The binder covered a largely helical surface of the target, a UPF0033 domain-containing protein from Azospirillum. One part of this surface was mostly nonpolar and included a loop bearing cysteine and proline; the other mixed nonpolar side chains with aspartate, lysine, histidine and threonine. The binder was a nanobody (VHH), and residues were numbered sequentially along each chain, without an antibody numbering scheme.

Target sequence: MEKRTRTGYSHMSPMGFPLNQCGAGAVPARELDVKGLHCPLPILRTRALLNGMESGEELVVHATDPASVIDFKHFCNTTDNALLSHETRPDEVHHTVFVYRIRRGG

Starting nanobody: EVQLVESGGGVVQPGGSLRLSCAASGFTSSAELLYWYRQAAGIERELIATINHKGEDYYVDSVKGRFTISRDNSENTMYLQMNSLRAEDTGLYYCARLSILRGWELYWGQGTLVTVSS

Folding the sequences together gives this model.
């Protein structure tokens, strides 16, 4: 987290406090949980979060409404945000989770 | 004033067809994302179909093959053609419009009732 450690270091989660960030390299993607929400709420929440992010940062979104694929593709096709990937995962509560990875444009 | 007005609901027998319309007024540009939702008694409102400005569409499994969403940008109108109707299609049908390019405003219609009964 400190300036000197930005010269090259690994990152951590909140439990074991990782002091510093690496130099040029991977920045952890932010996460957004919109499971259980119906369209268009997943894309609206995603847009709101992306607007507060810096260009080049990545966001991973977890949704359960299968129609969200249309919304996320449209959003990324009509803005500077890039849809890097989307995939599905099985889930015991929701049966299927759609996972979108988006790079903030701009 | 911005408005969405559904029409075309009614009473029909199983196996019948209806065509719903959603006319938009007060908008200065085409909507980017258009939706049809339905709400049956005792069930949360559910998305059933969507279409974007390029004509890409999605349908939930329960209506796929029976319902067709379409849009006419020259008349700023969206349609839902419902064929092979079943009793479980009974409900209040809403259109909705999201304009991403115009500040992400979401608009809803008032709904049109579809009753499928023998």
């Amino acid at each position: 987290m400190e300036k000197r450690t930005r010269t090259g270091y690994s990152h951590m989660s909140p439990m074991g406090f990782p002091l510093n960030q690496c130099g040029a390299g991977a920045v952890p993607a932010r996460e957004l949980d919109v499971k259980g929400l119906h369209c268009p709420l997943p894309i609206l929440r995603t847009r709101a979060l992306l607007n507060g992010m810096e260009s080049g940062e990545e966001l991973v979104v977890h949704a359960t409404d299968p129609a969200s694929v249309i919304d996320f593709k449209h959003f990324c096709n009509t803005t500077d945000n890039a849809l890097l990937s989307h995939e599905t995962r099985p889930d015991e509560v929701h049966h299927t989770v759609f996972v979108y990875r988006i790079r903030r444009g701009g | 004033e911005v408005q969405l007005v559904e029409s075309g609901g009614g009473v029909v027998q199983p196996g019948g067809s209806l065509r719903l319309s959603c006319a938009a007024s007060g908008f200065t540009s085409s909507a980017e994302l258009l939706y049809w939702y339905r709400q049956a008694a005792g069930i949360e409102r559910e998305l059933i179909a969507t279409i974007n400005h390029k004509g890409e569409d999605y349908y939930v499994d329960s209506v796929k093959g029976r319902f067709t969403i379409s849009r006419d940008n020259s008349e700023n109108t969206m349609y839902l053609q419902m064929n092979s109707l079943r009793a479980e299609d009974t409900g209040l049908y809403y259109c909705a419009r999201l304009s991403i390019l115009r500040g992400w405003e979401l608009y809803w219609g008032q709904g049109t009732l579809v009753t499928v009964s023998s």

None of these binders was made or assayed, and all structures and binding effects were predictions.

In the starting model, the nanobody's first binding loop, CDR1, lay against target Asp71 and His74. CDR2 covered target Pro66, Ala67, Ile70 and His74, while CDR3 reached target Pro40, Ile43, Leu44, Arg47, His74 and Phe75. The framework also took part, touching target Cys39 and Ala67.

## Variant 1: p.Leu106Gly

Comparison of p.Leu106Gly with the starting design gave the predicted advantage to the start, which remained the running best. Leu106 in CDR3 had rested against target Pro40, whereas the variant could not be placed reliably on the target. Glycine has no side chain to cover a proline ring, and it may also have made the loop more flexible.

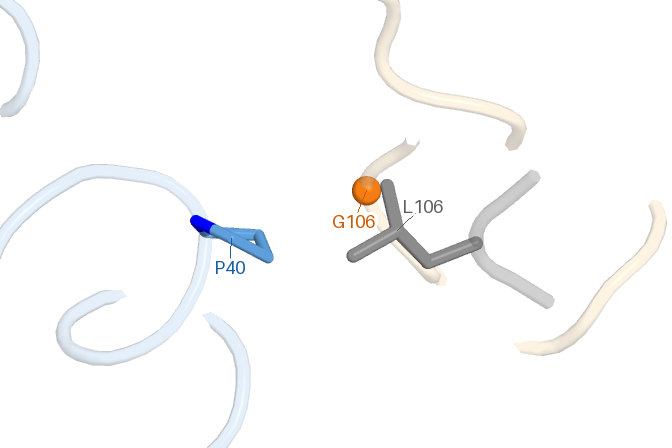
The site of p.Leu106Gly, with the old side chain in gray, the new residue in orange and target Pro40 in blue. Each close-up shows one of several predicted models, with close polar atoms joined by dashes; the description keeps to bonds found in a majority of the models.

## Variant 2: p.Ala31Lys

Owing to p.Ala31Lys, the modelled interaction was reinforced, and the variant became the running best. Ala31 in CDR1 had made no consistent contact. Lys31 lay against target Thr78 and formed a backbone hydrogen bond to target His74, while binder Ile100 also gained contact with that threonine. No salt bridge appeared, so the benefit may have come from lysine's reach and a resettling of the loops.

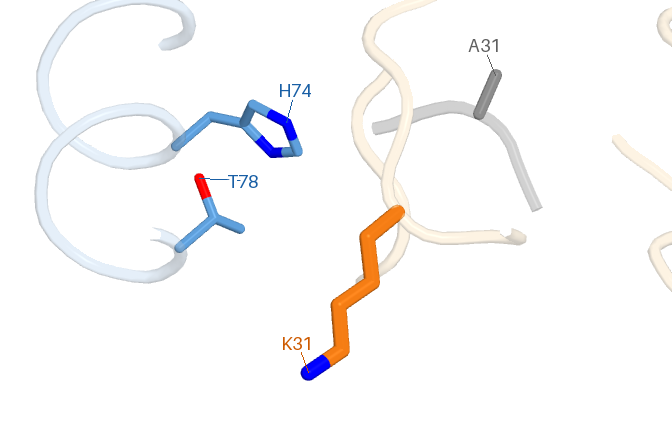
The substitution p.Ala31Lys near target His74 and Thr78, with the old binder superimposed on the new pose.

## Variant 3: p.Leu98Val

The substitution p.Leu98Val was predicted to be a probably neutral change and was not retained. Leu98 in CDR3 had touched target Leu44, and the shorter valine met target Pro40 instead. One nonpolar contact apparently compensated for the other.

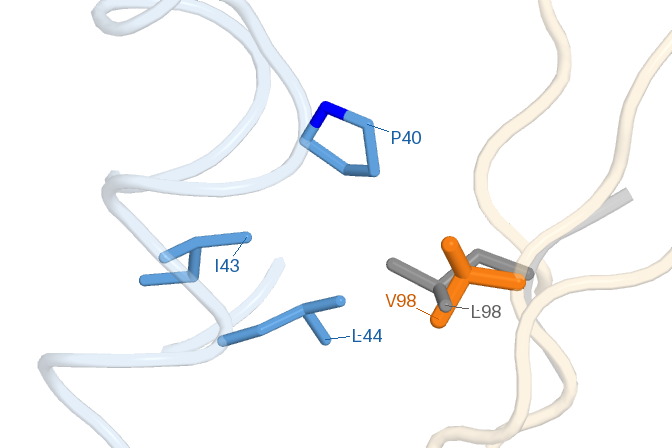
The substitution p.Leu98Val beside target Pro40, Ile43 and Leu44.

## Variant 4: p.Tyr35Asn

With p.Tyr35Asn, the modelled complex seemed more loosely bound, and tyrosine was kept. Tyr35 in CDR1 had both leaned on target Asp71 and hydrogen-bonded to it; the variant had no dependable binding pose. Asparagine can also donate a hydrogen bond, but it probably lacked the reach and surface of the aromatic side chain.

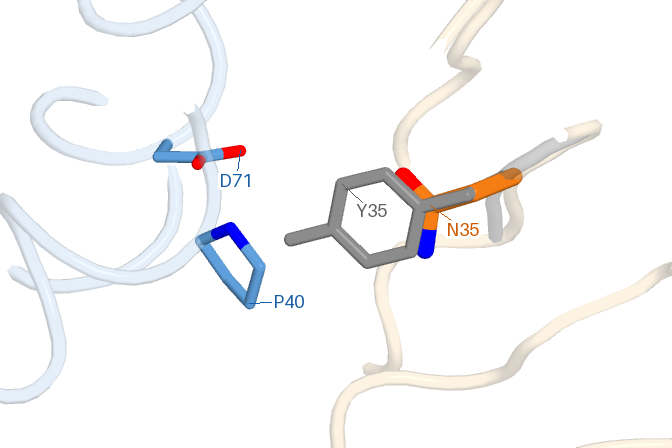
The p.Tyr35Asn variant superimposed on the earlier pose, with target Pro40 and Asp71.

## Variant 5: p.Leu98Trp

Between p.Leu98Trp and the running best, predicted binding favored the running best. Leucine had fitted against target Leu44, but with tryptophan the binder's placement became uncertain. Since valine had been tolerated, the bulky indole ring plausibly exceeded the available space.

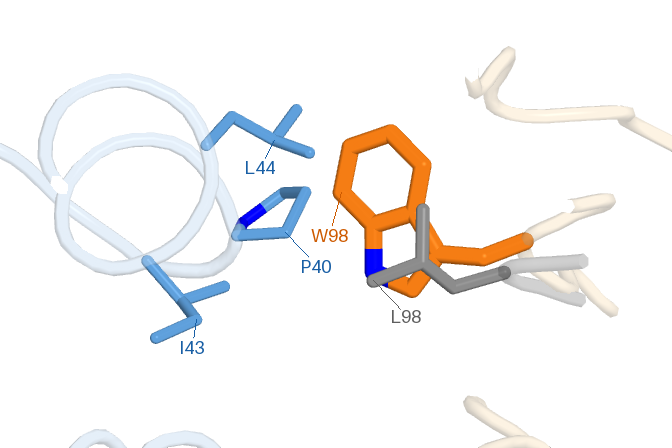
The p.Leu98Trp variant overlaid on the earlier pose, with target Pro40, Ile43 and Leu44.

## Variant 6: p.Leu98Ile

The substitution p.Leu98Ile left the computed interaction essentially undisturbed, and leucine stayed. Isoleucine preserved the contact with target Leu44 and also reached target Pro40. The added contact brought no evident benefit, suggesting that aliphatic side chains of moderate size were interchangeable here.

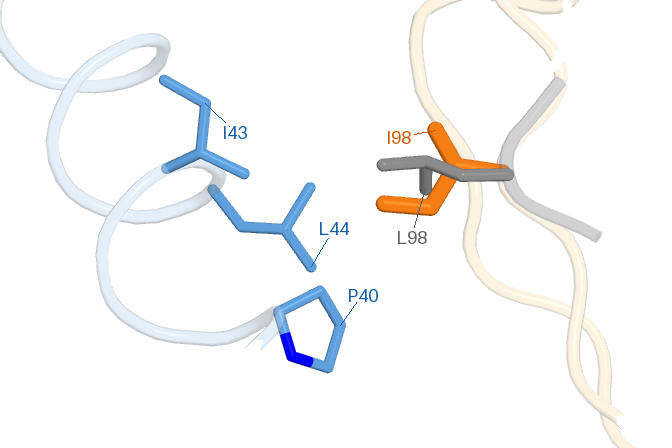
The substitution p.Leu98Ile beside target Pro40, Ile43 and Leu44.

## Variant 7: p.Trp104Val

The prediction marked p.Trp104Val as probably a worse binder, and it was set aside. In the running best, Trp104 of CDR3 lay across target Arg47, His74 and Phe75. The variant yielded no trustworthy pose. Valine is hydrophobic but small, so nonpolar character alone seemed insufficient to span this patch.

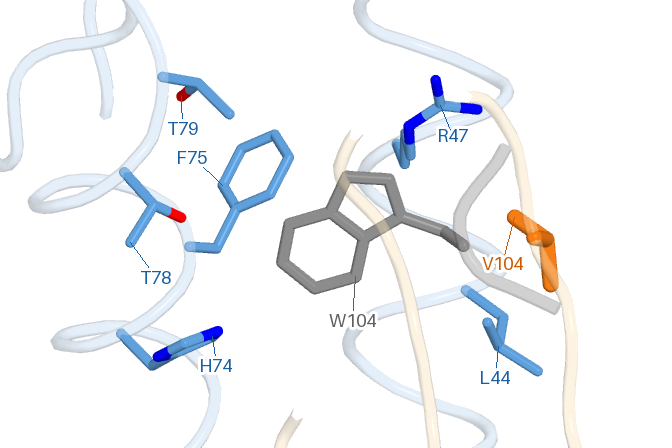
The substitution p.Trp104Val among target residues including Arg47, His74 and Phe75.

## Variant 8: p.Tyr58Leu

With p.Tyr58Leu, the complex was predicted to be more loosely bound, and the running best stood. Tyr58 in CDR2 had covered target Pro66 and Ala67, whereas the variant's position could not be established. A flat ring may have suited these small helical residues better than a branched side chain did.

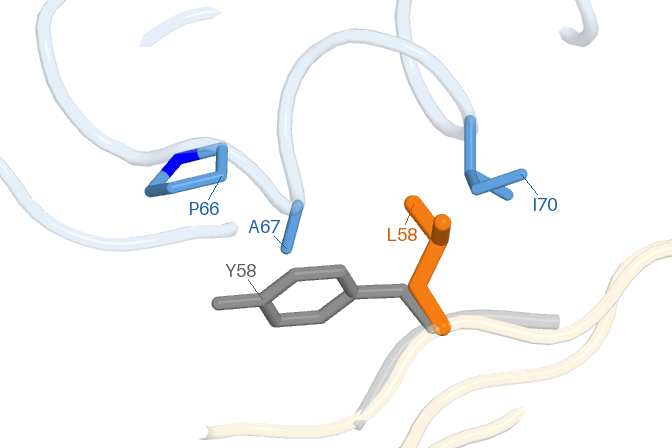
The p.Tyr58Leu variant superimposed on the earlier pose, with target Pro66, Ala67 and Ile70.

## Variant 9: p.Trp104Lys

Set against p.Trp104Lys, the running best held the advantage in predicted binding and was kept. Tryptophan's contacts with target Arg47, His74 and Phe75 gave way to an unresolved binding mode. Like valine, lysine lacks a broad ring, which was probably the shared defect; its positive charge may also have been unwelcome near the target arginine.

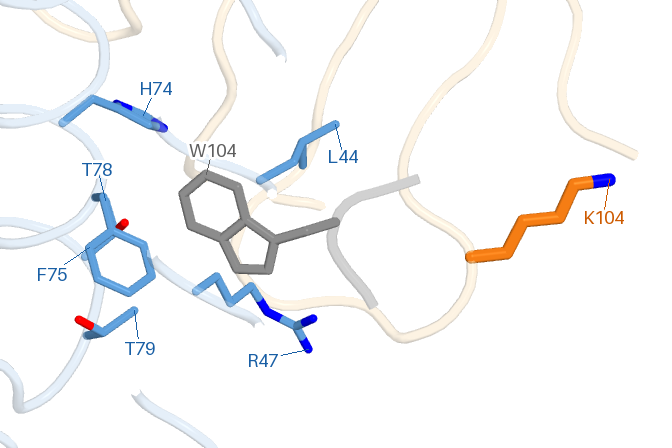
The p.Trp104Lys variant overlaid on the earlier pose, with target residues including Arg47, His74 and Phe75.

## Variant 10: p.Glu32Asp

Through p.Glu32Asp, the predicted interaction was strengthened, and Asp32 joined Lys31 in the running best. Both the old and the new CDR1 residue only grazed target His74. The substitution kept the negative charge and shortened the side chain by a methylene group, but the contacts did not explain the gain.

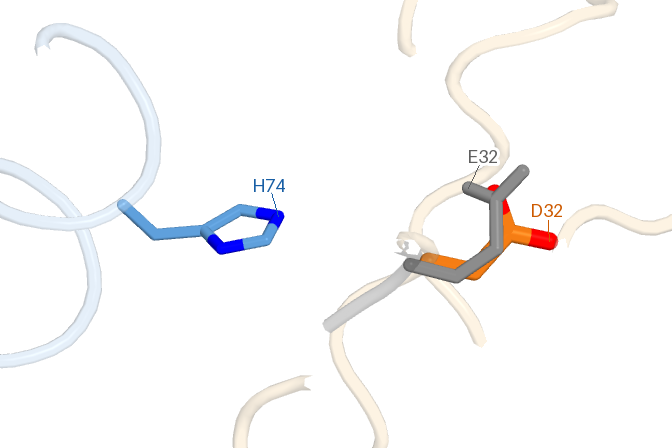
The substitution p.Glu32Asp beside target His74.

## Variant 11: p.Leu33Asn

The p.Leu33Asn variant was predicted to be a far worse binder and was discarded. Leu33 in CDR1 had nestled against target Asp71 and His74; asparagine still touched the histidine and now hydrogen-bonded to the aspartate. Elsewhere, binder Tyr35 met target Cys39 and binder Asn52 met target Ile70, while binder Leu98 lost target Leu44. Burying an amide requires stripping water from it, and the new hydrogen bond may not have repaid that cost or the loss of leucine's nonpolar surface.

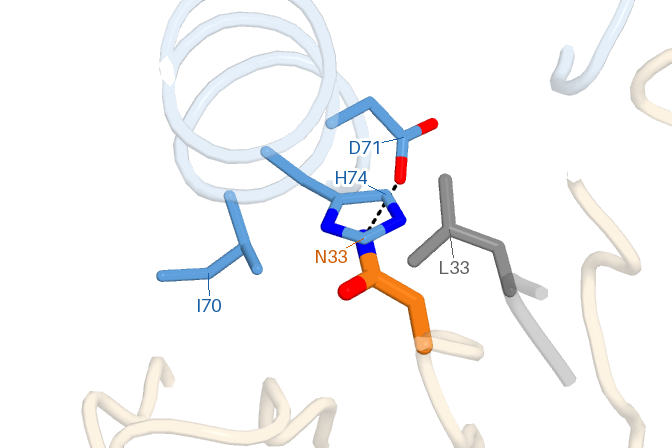
The substitution p.Leu33Asn with target Ile70, Asp71 and His74.

## Variant 12: p.Trp104Gln

With p.Trp104Gln, the modelled complex seemed far more loosely bound, and tryptophan was retained. Trp104 had by then spanned target Arg47, His74, Phe75 and Thr79, of which glutamine reached only Arg47. Packing was also lost between binder Tyr35 and target Asp71, binder His53 and target His74, and binder Leu98 and target Leu44. Together with the valine and lysine results, this suggested that the large ring helped to seat the whole interface.

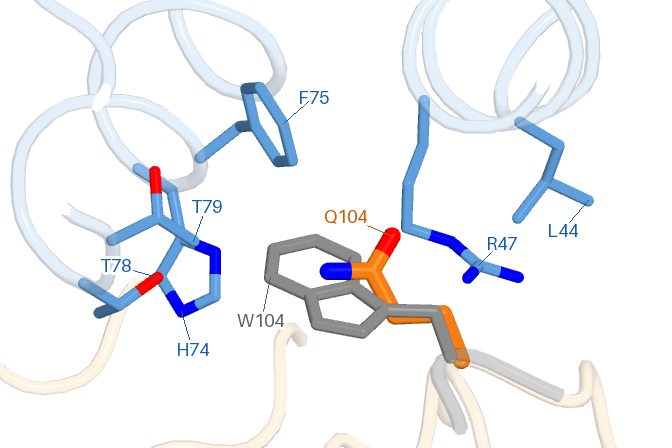
The substitution p.Trp104Gln among target residues including Arg47, His74, Phe75 and Thr79.

## Variant 13: p.Leu98Val with Asp32

When p.Leu98Val was compared with the running best that now carried Asp32, predicted binding was a tie, and leucine remained. Valine kept leucine's contact with target Leu44 and added target Pro40. Binder Tyr35 also reached that proline, while binder Leu33 lost its packing against target Asp71. These changes apparently balanced, in keeping with the earlier tolerance of valine and isoleucine.

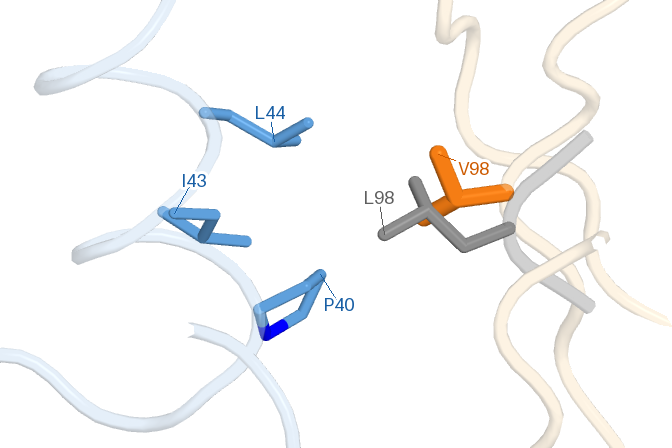
The substitution p.Leu98Val with target Pro40, Ile43 and Leu44.

## Variant 14: p.Asn52Ser

As a result of p.Asn52Ser, the computed interaction was reinforced, and the substitution was carried forward. At this CDR2 position, asparagine and serine alike only brushed target Ile70 and His74. The gains lay elsewhere: binder Lys31 and His53 settled against target Thr78, and binder Glu56 against target Ile70. The smaller serine may therefore have acted indirectly, letting nearby residues approach the helix.

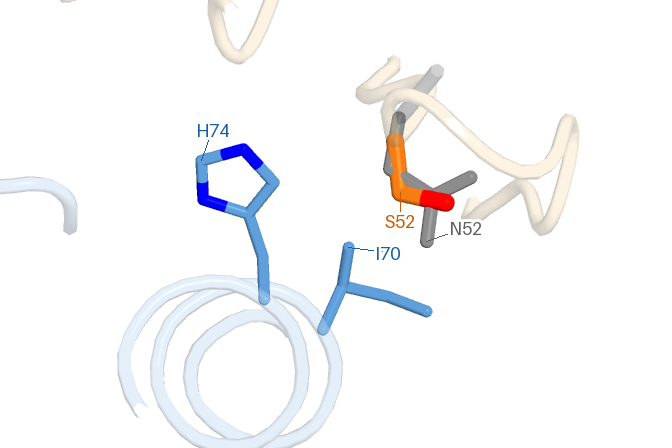
The substitution p.Asn52Ser near target Ile70 and His74.

## Variant 15: p.Asp57Gly

The prediction for p.Asp57Gly was of a probably neutral change, and it was not adopted. Aspartate and glycine each made only marginal contact with target Ile70, although binder His53 gained a backbone hydrogen bond to target His74 in the variant. This CDR2 side chain seemed to contribute little on balance.

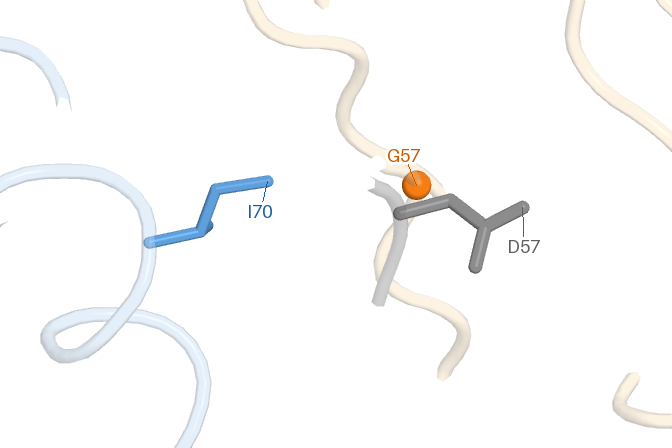
The substitution p.Asp57Gly near target Ile70.

## Variant 16: p.Glu56Asp

With p.Glu56Asp, the modelled complex seemed about as tightly bound, and glutamate was kept. Glu56 in CDR2 had lain against target Ile70 and formed a salt bridge with target Lys73. The shorter aspartate lost the bridge and scarcely reached the isoleucine. Water competes strongly for charged groups at a protein surface, which may explain why the ion pair was dispensable.

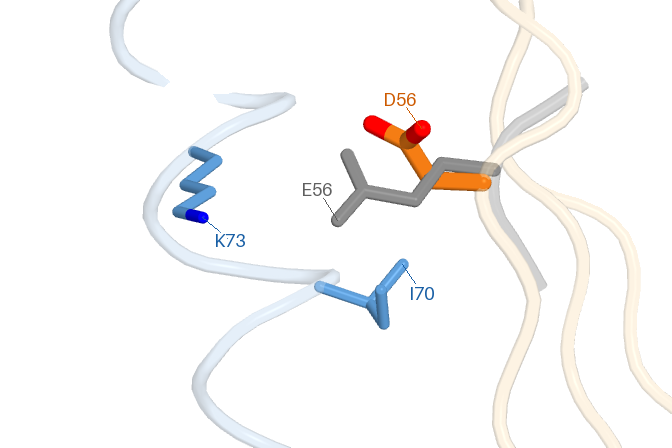
The substitution p.Glu56Asp with target Ile70 and Lys73.

## Variant 17: p.His53Asp

Against the running best, p.His53Asp took the advantage in predicted binding and was retained. His53 in CDR2 had rested on target His74 and Thr78, whereas aspartate only skimmed them. The contacts thus did not account for the improvement. A negative charge might have suited the neighborhood of target Lys73 and His74, but this remained conjecture.

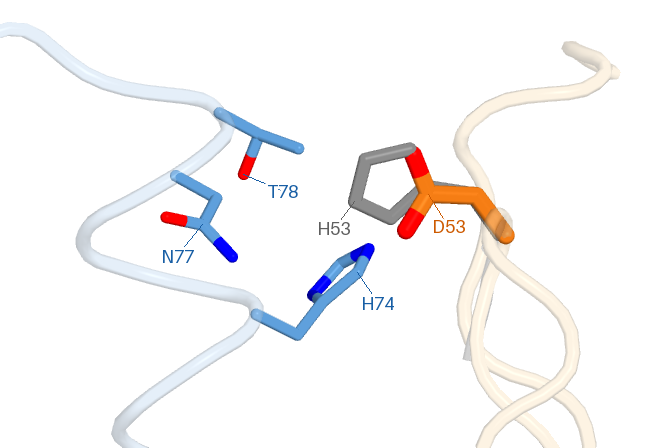
The substitution p.His53Asp near target His74, Asn77 and Thr78.

## The resulting design and its interface

The best design overall combined p.Ala31Lys, p.Glu32Asp, p.Asn52Ser and p.His53Asp, and it was predicted to bind far better than the start, with a confidently modelled interface.

Final nanobody: EVQLVESGGGVVQPGGSLRLSCAASGFTSSKDLLYWYRQAAGIERELIATISDKGEDYYVDSVKGRFTISRDNSENTMYLQMNSLRAEDTGLYYCARLSILRGWELYWGQGTLVTVSS

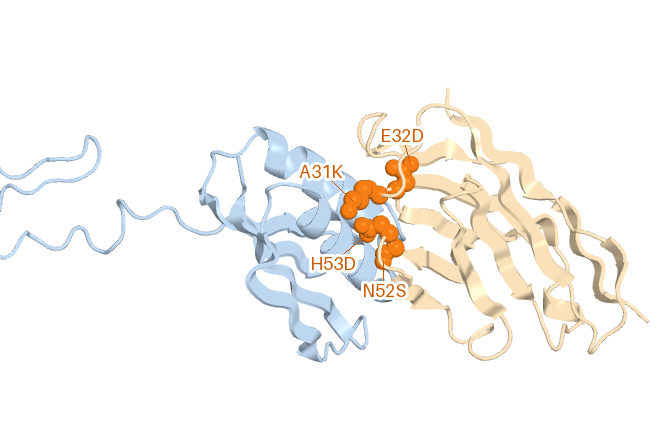
The whole final complex, with the target in pale blue, the binder in pale orange and the side chains that differ from the start as orange spheres.

The predictions favored a binder built around aromatic and hydrophobic side chains. Binder Trp104 supplied a broad ring across target Arg47, His74, Phe75 and Thr79, and binder Leu33 a nonpolar surface against target Asp71 and His74. Binder Tyr35 offered both a ring and a hydrogen bond to target Asp71, binder Tyr58 covered target Pro66, Ala67 and Ile70, and binder Leu106 covered target Pro40. Binder Tyr37, Leu47, Thr50 and Ile100 also made contact, but they were never varied, so their preferences remained unknown.

Around this core, the predictions favored lysine at binder position 31 and short polar side chains where contact was slight: aspartate at 32 and 53, and serine at 52. Binder position 98 accepted leucine, isoleucine or valine, position 56 either acidic residue, and position 57 aspartate or glycine. The changes to avoid, on these predictions, were replacing the rings at binder positions 35, 58 and 104 with nonaromatic side chains, removing the side chain at 106, crowding position 98 with tryptophan, and trading the leucine at 33 for a polar amide, even one that formed a new hydrogen bond.